Engineer: The site on this target is crowded with positive charge: arginines R21, R37, R51, R55 and R68, with histidines H58 and H59 among them. Beside them lies a less polar patch around F38, G54 and V78. A binder has to answer the charge and still fit the patch. The target is an HTH hxlR-type domain-containing protein from an unclassified Acidobacteriota, and the binder is a nanobody. Residues are numbered sequentially along each chain shown, not by an antibody scheme.

Target sequence: MSDLKEAEIKTLRIACQALGRKWTFQVLGELCRQPLRFNELQQRLPWISGRSLGRVLHHLENAGVIDRRVNDNRPPNVIYSIPTGDVLLREIIGLLARWGSQRSGKLAPPGKVPGEDNRR
Starting nanobody: EVQLVESGGGLVQPGGSLRLSCTTSTSILSEYIMGWYRQAPGKQRELVASIYDDGDTDYADSMKGRFTISRDNARNTVFLEMNNLTTEDTAVYYCNAIKLGYGDSRETYWGQGTQVTVSS

Backbone model:
């Protein structure tokens, strides 16, 4: 890990404001797999209350991290998604999931050596 | 059913301060995400600040450090304290209330707006 410059540390503030809310990465992880409706997100994340899920979705929408789209179906469906062009966000989420998996491996039986992310 | 009344706008000199108030018709602050938005002539309405039902807050980056959203549940009132105002802050300021329902139902209410003019 190279040293971060002062300006880069200030830019992390923007990322923290956009992504620093409770449940953010769990919601984004599900949305990386496919666009989802509110009830589908709730079914995949049953430990998150409906009120908490509503709050984090509203924040992520306001921050421009996700899109909320009402389609033309009858009745209309509301679909949440990560913008199709945000390749960097999707990569960040994937790296975070990998990092988490490696930490779970460190909690496995003795003798297991966690691997480094080979994309680095 | 929910009525929102803004007050506290007016003419102020650059560098000055104003405090906007938004009074609600019923005790809704513990159930709603409250927000302040603004719209300058010829521009789109933009978020200024939100205060969530759990007390958490969001601020647009350009307002951070100068504006403070707060609430007084006993008086059914949300405030926006605006400091170090510049001519770029001239706009109609709107109070907004959003109740997030299950299945992504959104009940949204807007006030009529209060004019803020920053001019020497």
């Amino acid at each position: 890990m190279s040293d971060l410059k002062e300006a880069e540390i200030k830019t992390l503030r923007i990322a923290c404001q956009a992504l620093g809310r409770k449940w953010t990465f769990q919601v984004l992880g599900e949305l990386c797999r496919q666009p989802l409706r509110f009830n589908e997100l709730q079914q995949r994340l049953p430990w998150i209350s409906g009120r908490s899920l509503g709050r984090v979705l509203h924040h992520l929408e306001n921050a421009g991290v996700i899109d909320r789209r009402v389609n033309d179906n009858r009745p209309p469906n509301v679909i949440y998604s990560i913008p199709t062009g945000d390749v960097l966000l999707r990569e960040i989420i994937g790296l975070l999931a990998r990092w988490g998996s490696q930490r779970s491996g460190k909690l496995a039986p003795p003798g297991k050596v966690p691997g480094e992310d080979n994309r680095r | 059913e929910v009525q929102l009344v803004e007050s506290g706008g007016g003419l102020v000199q650059p560098g000055g301060s104003l405090r906007l108030s938004c009074t609600t018709s019923t005790s809704i602050l513990s159930e709603y995400i409250m927000g302040w938005y603004r719209q300058a002539p010829g521009k789109q309405r933009e978020l200024v600040a939100s205060i969530y039902d759990d007390g958490d807050t969001d601020y647009a980056d350009s307002m951070k450090g100068r504006f403070t959203i707060s609430r007084d549940n006993a008086r059914n009132t949300v405030f926006l304290e605006m400091n170090n105002l510049t001519t770029e802050d001239t706009a109609v300021y709107y109070c907004n209330a959003i109740k997030l329902g299950y299945g992504d139902s959104r009940e949204t209410y807007w006030g009529q707006g209060t004019q803020v003019t920053v001019s020497s």

Analyst: Everything here, structures and binding effects alike, is a computed estimate that only experiments could confirm. In the starting model, binder D53, D54, D56 and D58 pair with target arginines, while I33, Y52 and L100 pack against the helices. Each design is compared with the parent sequence, meaning the best one so far.

Engineer: The first design is Y52→Q/T57→Y/D58→L. In the parent sequence, Y52 packs on target R55 and H59 and hydrogen-bonds to H58. T57 offers a backbone hydrogen bond to R21. D58 forms a salt bridge with R21 and also contacts H59. What happens?

Analyst: Predicted binding is much weaker, so the parent sequence stays. The model gives no reliable pose, so new contacts can't be read. One likely factor is that leucine has no charge to offer R21, but the three changes aren't separated.

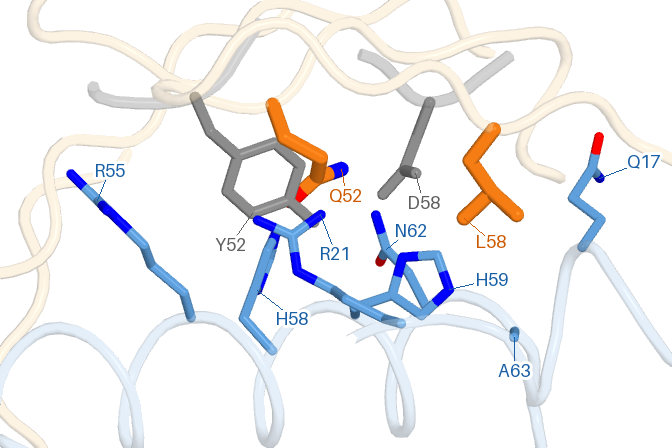
Close-up of D58→L and Y52→Q, with the old side chains gray, the new ones orange and target residues including R21, R55, H58 and H59 blue. Here and below, any dashes link polar atoms that lie close in one sampled model; the description keeps to bonds found in a majority of the models.

Engineer: Next is D104→Y alone. D104, in CDR3, sits only at the edge of target F38, R68 and V78. Does a large aromatic ring do more there?

Analyst: It is predicted to weaken binding greatly, and the parent sequence stands. The placement is too uncertain to list contacts. The ring is much bulkier than aspartate and lacks its negative charge, either of which may matter near R68.

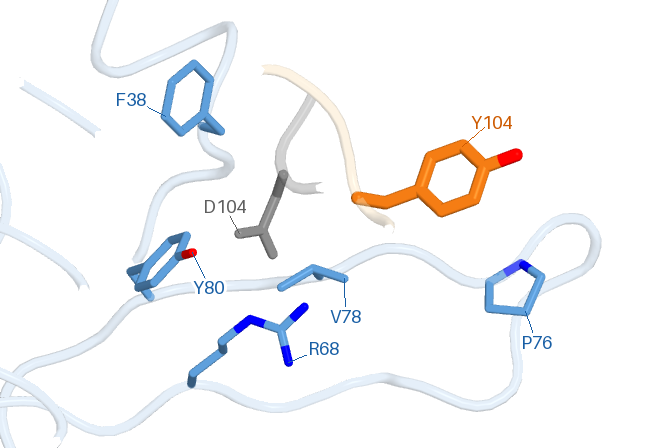
Close-up of D104→Y, laid onto the earlier design's pose, with target F38, R68, V78 and Y80.

Engineer: Then Y52→V/R106→H. Y52 has the R55, H58 and H59 contacts already described. R106 forms a salt bridge with target E61, but also lies close to R68, a like charge.

Analyst: Again, much weaker predicted binding, and neither change is kept. No dependable interface emerges. Valine is smaller than tyrosine and can't hydrogen-bond through its side chain, which probably hurts, though the change at 106 may share the blame.

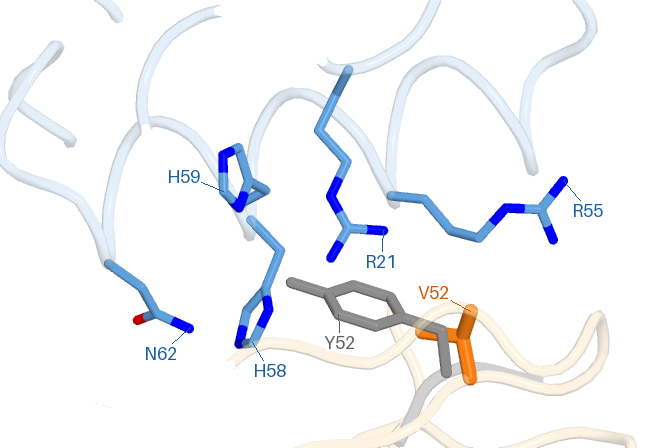
Close-up of Y52→V, laid onto the earlier design's pose, with target R55, H58 and H59.

Engineer: In CDR1, the design is E31→Y/I33→R. E31 comes only marginally near target R51, and I33 packs on H58.

Analyst: This pair is predicted to weaken binding by a large margin, so the parent sequence is unchanged. Its contacts can't be trusted. Together the changes remove a negative charge and add a positive one facing an already basic surface, a plausible source of repulsion.

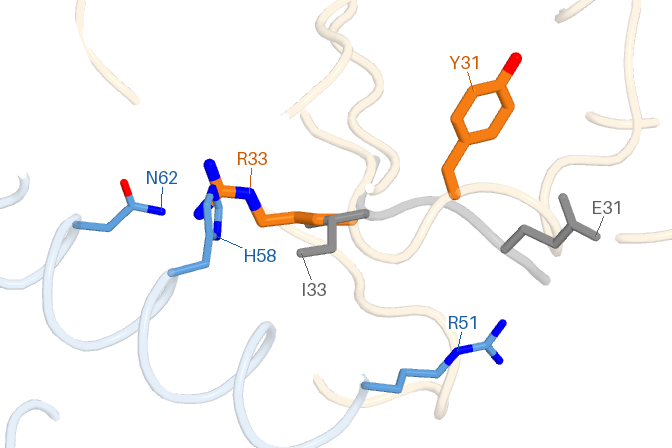
Close-up of I33→R and E31→Y, laid onto the earlier design's pose, with target R51 and H58.

Engineer: What about I33→M/D53→E/D56→P? I33 packs on H58, D53 bridges to both R51 and R55, and D56 bridges to R21.

Analyst: Predicted binding drops sharply, and the parent sequence remains. The model doesn't settle on an interface. Proline at 56 can't replace the charge paired with R21, which may contribute. The effects of methionine and glutamate can't be singled out.

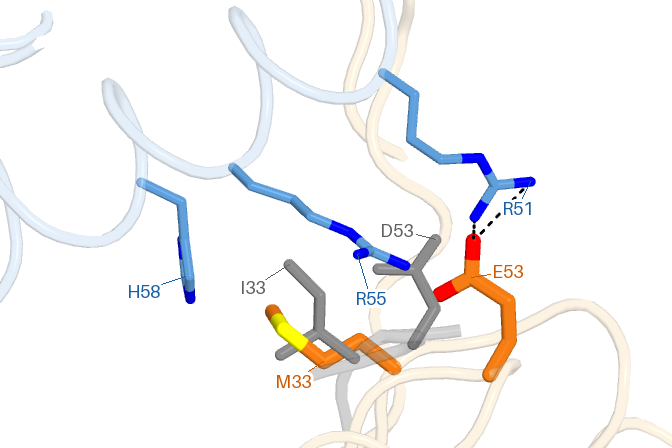
Close-up of D53→E and I33→M, with target R51, R55 and H58.

Engineer: A related design leaves D56 alone: I33→V/D53→E. The old contacts are the same, I33 with H58 and D53 with R51 and R55.

Analyst: Predicted binding is weaker, though the drop isn't put in the largest class. The parent sequence holds. With no firm pose, the contacts don't explain the result. Glutamate keeps the charge but is longer, and valine is slightly smaller than isoleucine; either could disturb the fit.

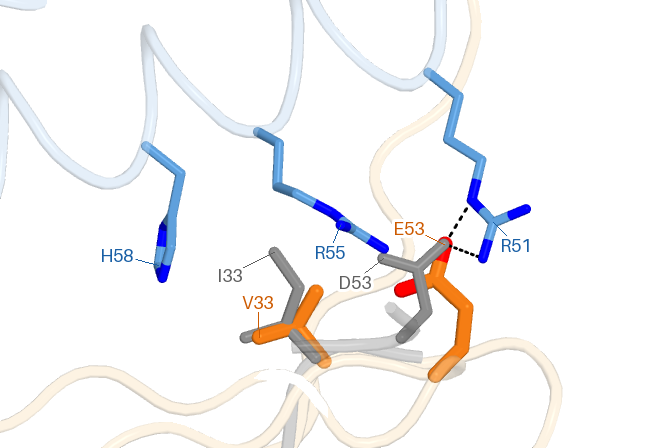
Close-up of D53→E and I33→V, with target R51, R55 and H58.

Engineer: Now S30→N/G101→P. S30 comes only marginally near target R51, and G101 has no steady contact with the target.

Analyst: Predicted binding is stronger, so both changes carry forward into a new parent sequence. N30 still only grazes R51, while P101 packs on target G50 and R51, and neighboring Y102 now packs on G54. The added nonpolar surface at 101 is a likely contributor, but the two changes weren't tested apart.

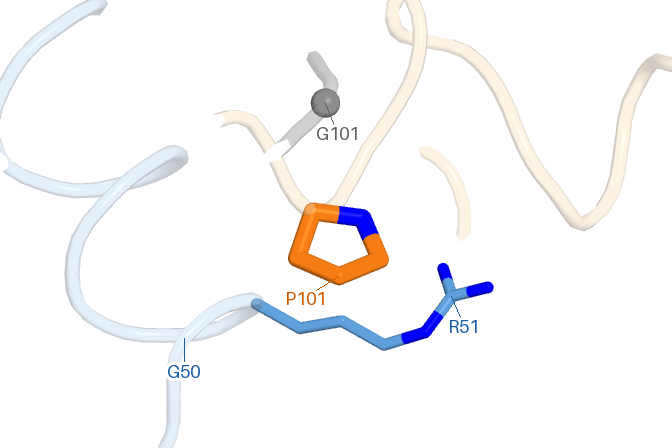
Close-up of G101→P, with target G50 and R51.

Engineer: From that parent sequence comes Y102→L/D104→Y. Y102 packs on F38 and G54 and hydrogen-bonds to Y80. D104 is now much better engaged: it has a salt bridge with R37 and hydrogen bonds to N39 and to the backbone of F38 and N39.

Analyst: The pair is predicted to weaken binding severely and is dropped. L102 still packs on F38 and G54, but Y104 only packs on P75. R106 gains a hydrogen bond to Y80. Losing the charge that pairs with R37 is the likeliest cost, though leucine may add to it.

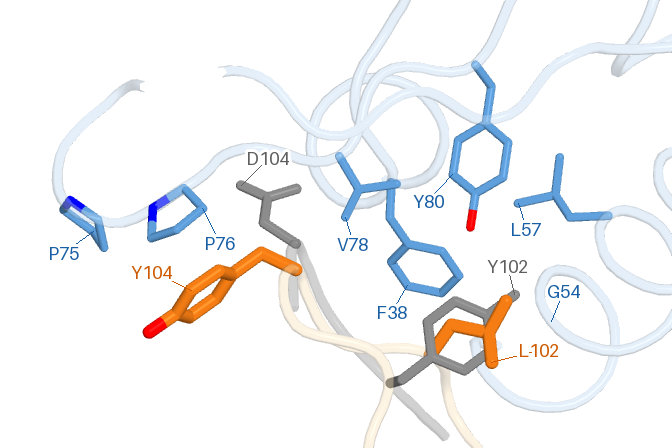
Close-up of D104→Y and Y102→L, with target F38, G54, P75 and Y80.

Engineer: Consider T57→L/R106→D. T57 contributes its backbone hydrogen bond to R21. R106 has its salt bridge with E61 and its uneasy closeness to R68.

Analyst: Much weaker predicted binding, so no update. L57 keeps the backbone bond, and D106 even forms a salt bridge with R68. Elsewhere, Y102 leaves F38 and Y80 for target L57 and H58, S50 loses its hydrogen bond to H58, and Y52 gains one there. The new aspartate may be repelled by E61, but the two changes remain entangled.

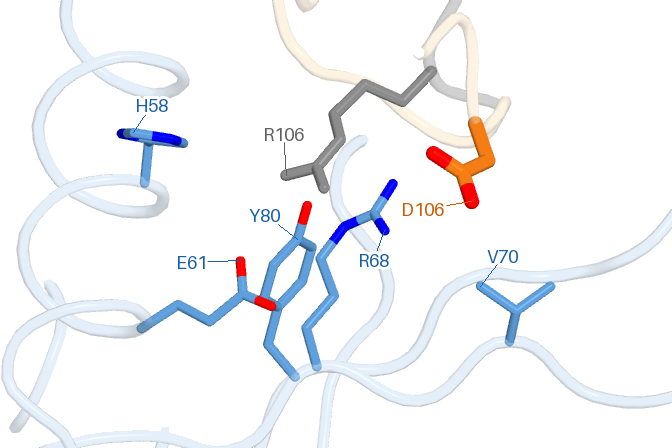
Close-up of R106→D, with target H58, E61, R68 and Y80.

Engineer: D53→L comes by itself. D53 forms salt bridges with target R51 and R55.

Analyst: It is predicted to weaken binding greatly, and D53 stays. No credible pose accompanies it, but this is a single change: leucine is close to aspartate in size yet uncharged, so the lost pairing with two arginines is the natural inference.

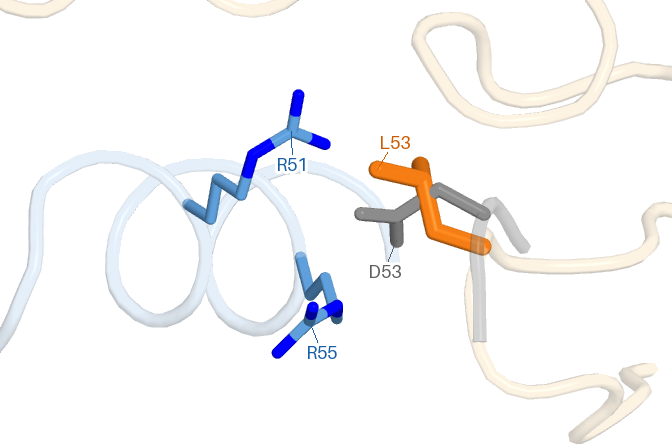
Close-up of D53→L, laid onto the earlier design's pose, with target R51 and R55.

Engineer: And D53→G, which removes the side chain from the same two arginines?

Analyst: Predicted binding is again far weaker; the parent sequence keeps D53. The interface can't be resolved here either. Glycine, like leucine, brings no negative charge, which fits the same explanation.

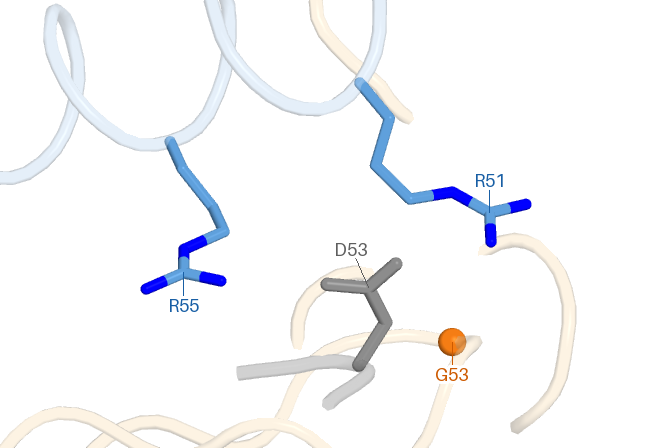
Close-up of D53→G, with target R51 and R55.

Engineer: Next, N30→R/G103→P. N30 lies at the margin of target R51, and G103 just reaches F38 and N39.

Analyst: Predicted binding is weaker, and neither change is adopted. R30 is still marginal to R51, and P103 reaches only F38. Y102 loses its hydrogen bond to Y80, D104 loses one to the N39 backbone, and the bond to H58 passes from S50 to Y52. An arginine near R51 is an unfavorable charge match, but proline may matter as much.

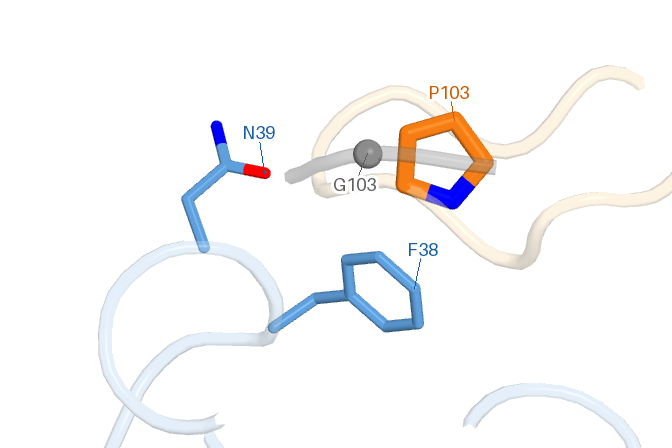
Close-up of G103→P, with target F38 and N39.

Engineer: Then I33→T/S50→G/D104→N. I33 packs on H58, S50 hydrogen-bonds to H58, and D104 has its salt bridge with R37 and its bonds around F38 and N39.

Analyst: This design is predicted to bind much more weakly, so all three residues stay as they were. Its new contacts are undefined. Asparagine nearly matches aspartate in size but can't form the salt bridge with R37, a probable part of the loss.

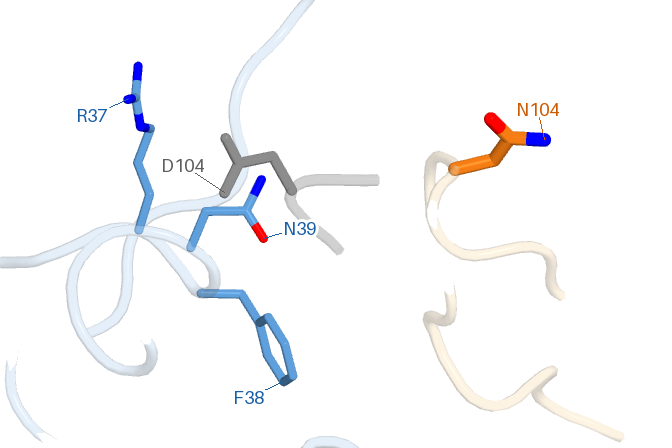
Close-up of D104→N, laid onto the earlier design's pose, with target R37, F38 and N39.

Engineer: How about L100→D/R106→D? L100 packs on target G54, and R106 sits between E61 and R68.

Analyst: Predicted binding falls a long way, and the parent sequence survives. The model offers no trustworthy contacts. A charged aspartate is a poor substitute for leucine's nonpolar packing, but 106 changes too, so the cause stays shared.

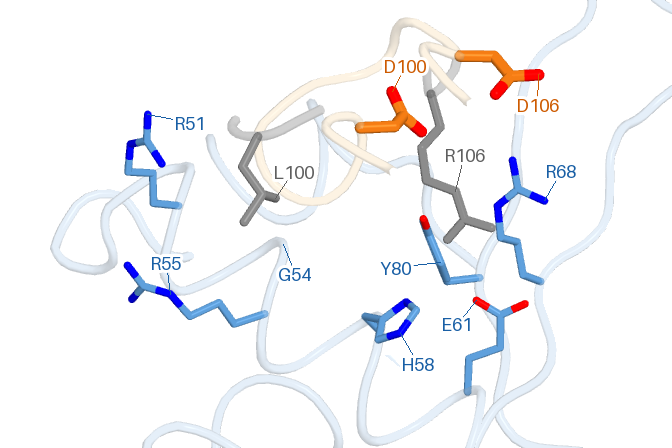
Close-up of R106→D and L100→D, laid onto the earlier design's pose, with target G54, E61 and R68.

Engineer: Y102→F removes only a hydroxyl. Y102 packs on F38 and G54 and hydrogen-bonds to Y80.

Analyst: It is predicted to strengthen binding, and F102 joins the parent sequence. The ring still packs on F38 and G54. The bond to Y80 is gone, and P101 no longer packs on R51. Those contacts don't explain the gain; a less polar ring may simply suit this patch better.

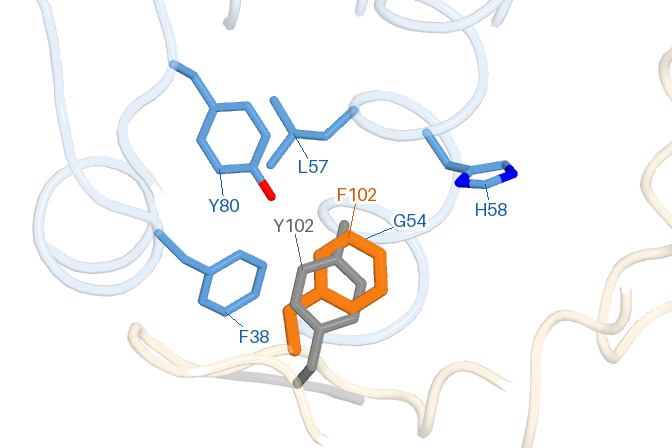
Close-up of Y102→F, with target F38, G54 and Y80.

Engineer: T108→D adds a negative charge where T108 has no steady contact with the target.

Analyst: Predicted binding is about the same, so the parent sequence isn't updated. D108 comes only marginally near R68, perhaps too loosely for its charge to count.

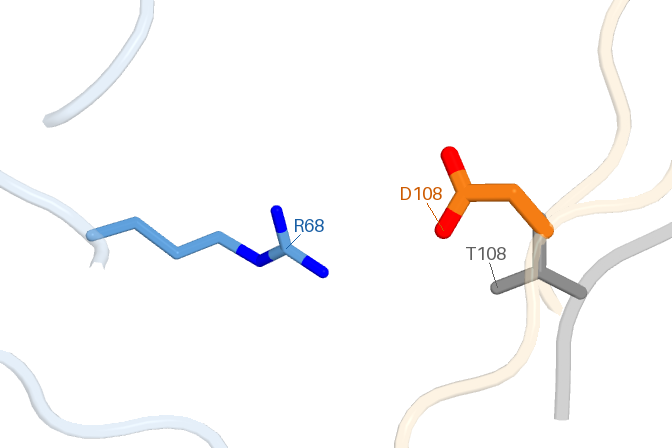
Close-up of T108→D, with target R68.

Engineer: L100→N tests position 100 alone. L100 packs on G54.

Analyst: Predicted binding is much weaker, and L100 remains. No clear pose supports a contact-by-contact account, but asparagine is polar where leucine offered nonpolar packing, a reasonable explanation.

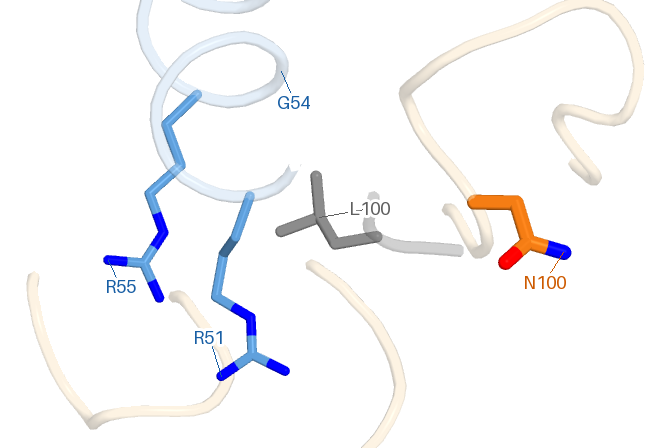
Close-up of L100→N, with target R51, G54 and R55.

Engineer: Now I98→L/R106→P/T108→D. I98 lies at the fringe of H58. R106 packs on R68 despite the like charge, and in this parent sequence its bridge to E61 is absent. T108 has no steady contact.

Analyst: Predicted binding is stronger, and all three changes carry forward. P106 packs on V78, and P101 regains its packing on R51. L98 stays marginal to H58, and D108 has no steady contact. Removing a positive charge near R68 may help, but it can't be the whole story, since designs with R106→D also removed it and fared badly. T108→D was neutral alone, so the gain probably involves 98, 106 or the combination.

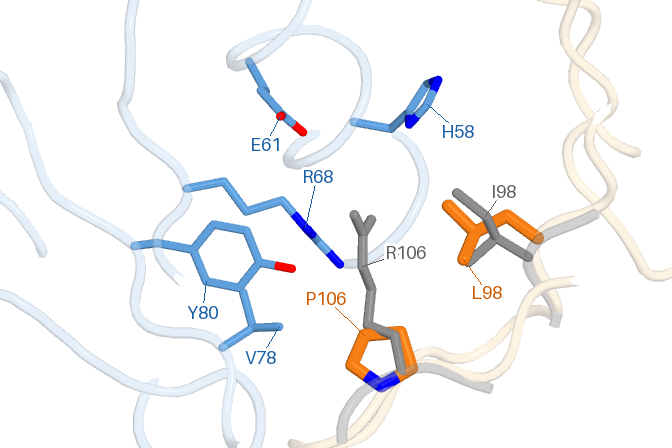
Close-up of R106→P and I98→L, with target H58, R68 and V78.

Engineer: Which design ends up best overall?

Analyst: This last one. It carries S30→N, I98→L, G101→P, Y102→F, R106→P and T108→D, and its predicted binding is far stronger than the starting nanobody's.

Final nanobody: EVQLVESGGGLVQPGGSLRLSCTTSTSILNEYIMGWYRQAPGKQRELVASIYDDGDTDYADSMKGRFTISRDNARNTVFLEMNNLTTEDTAVYYCNALKLPFGDSPEDYWGQGTQVTVSS

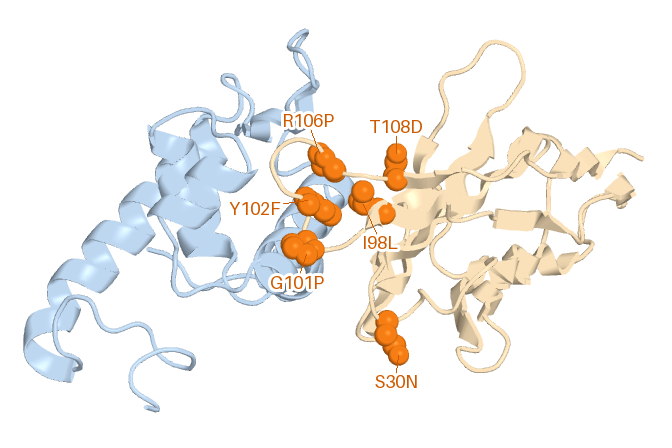
The whole final complex, with the target pale blue, the binder pale orange and the side chains that differ from the start as orange spheres.

Engineer: So what does this target want from a binder?

Analyst: The predictions favor negative charge set precisely against the arginines. D53 faces R51 and R55, and both uncharged replacements tested alone fail badly. Glutamate there was tried only alongside changes at I33, so its own effect is open. D54 pairs with R55 and was never varied. D56 and D58 pair with R21, and D104 with R37; keeping aspartate at all three is favored, though only D104→Y was tested alone.

Between those charges, the site favors nonpolar and aromatic packing: L100 on G54, F102 on F38 and G54, P101 on G50 and R51, and P106 on V78. The evidence is firmest for L100 and F102, which have single-change tests. I33 and Y52, which pack around H58, look worth keeping, but every change there came with others.

What to avoid is losing an aspartate that pairs with an arginine, or putting a polar side chain at 100. Added positive charge is also suspect, though it was tried only in pairs. And negative charge isn't helpful everywhere: at 108 it changes little, and at 106 aspartate appears only in designs that lose.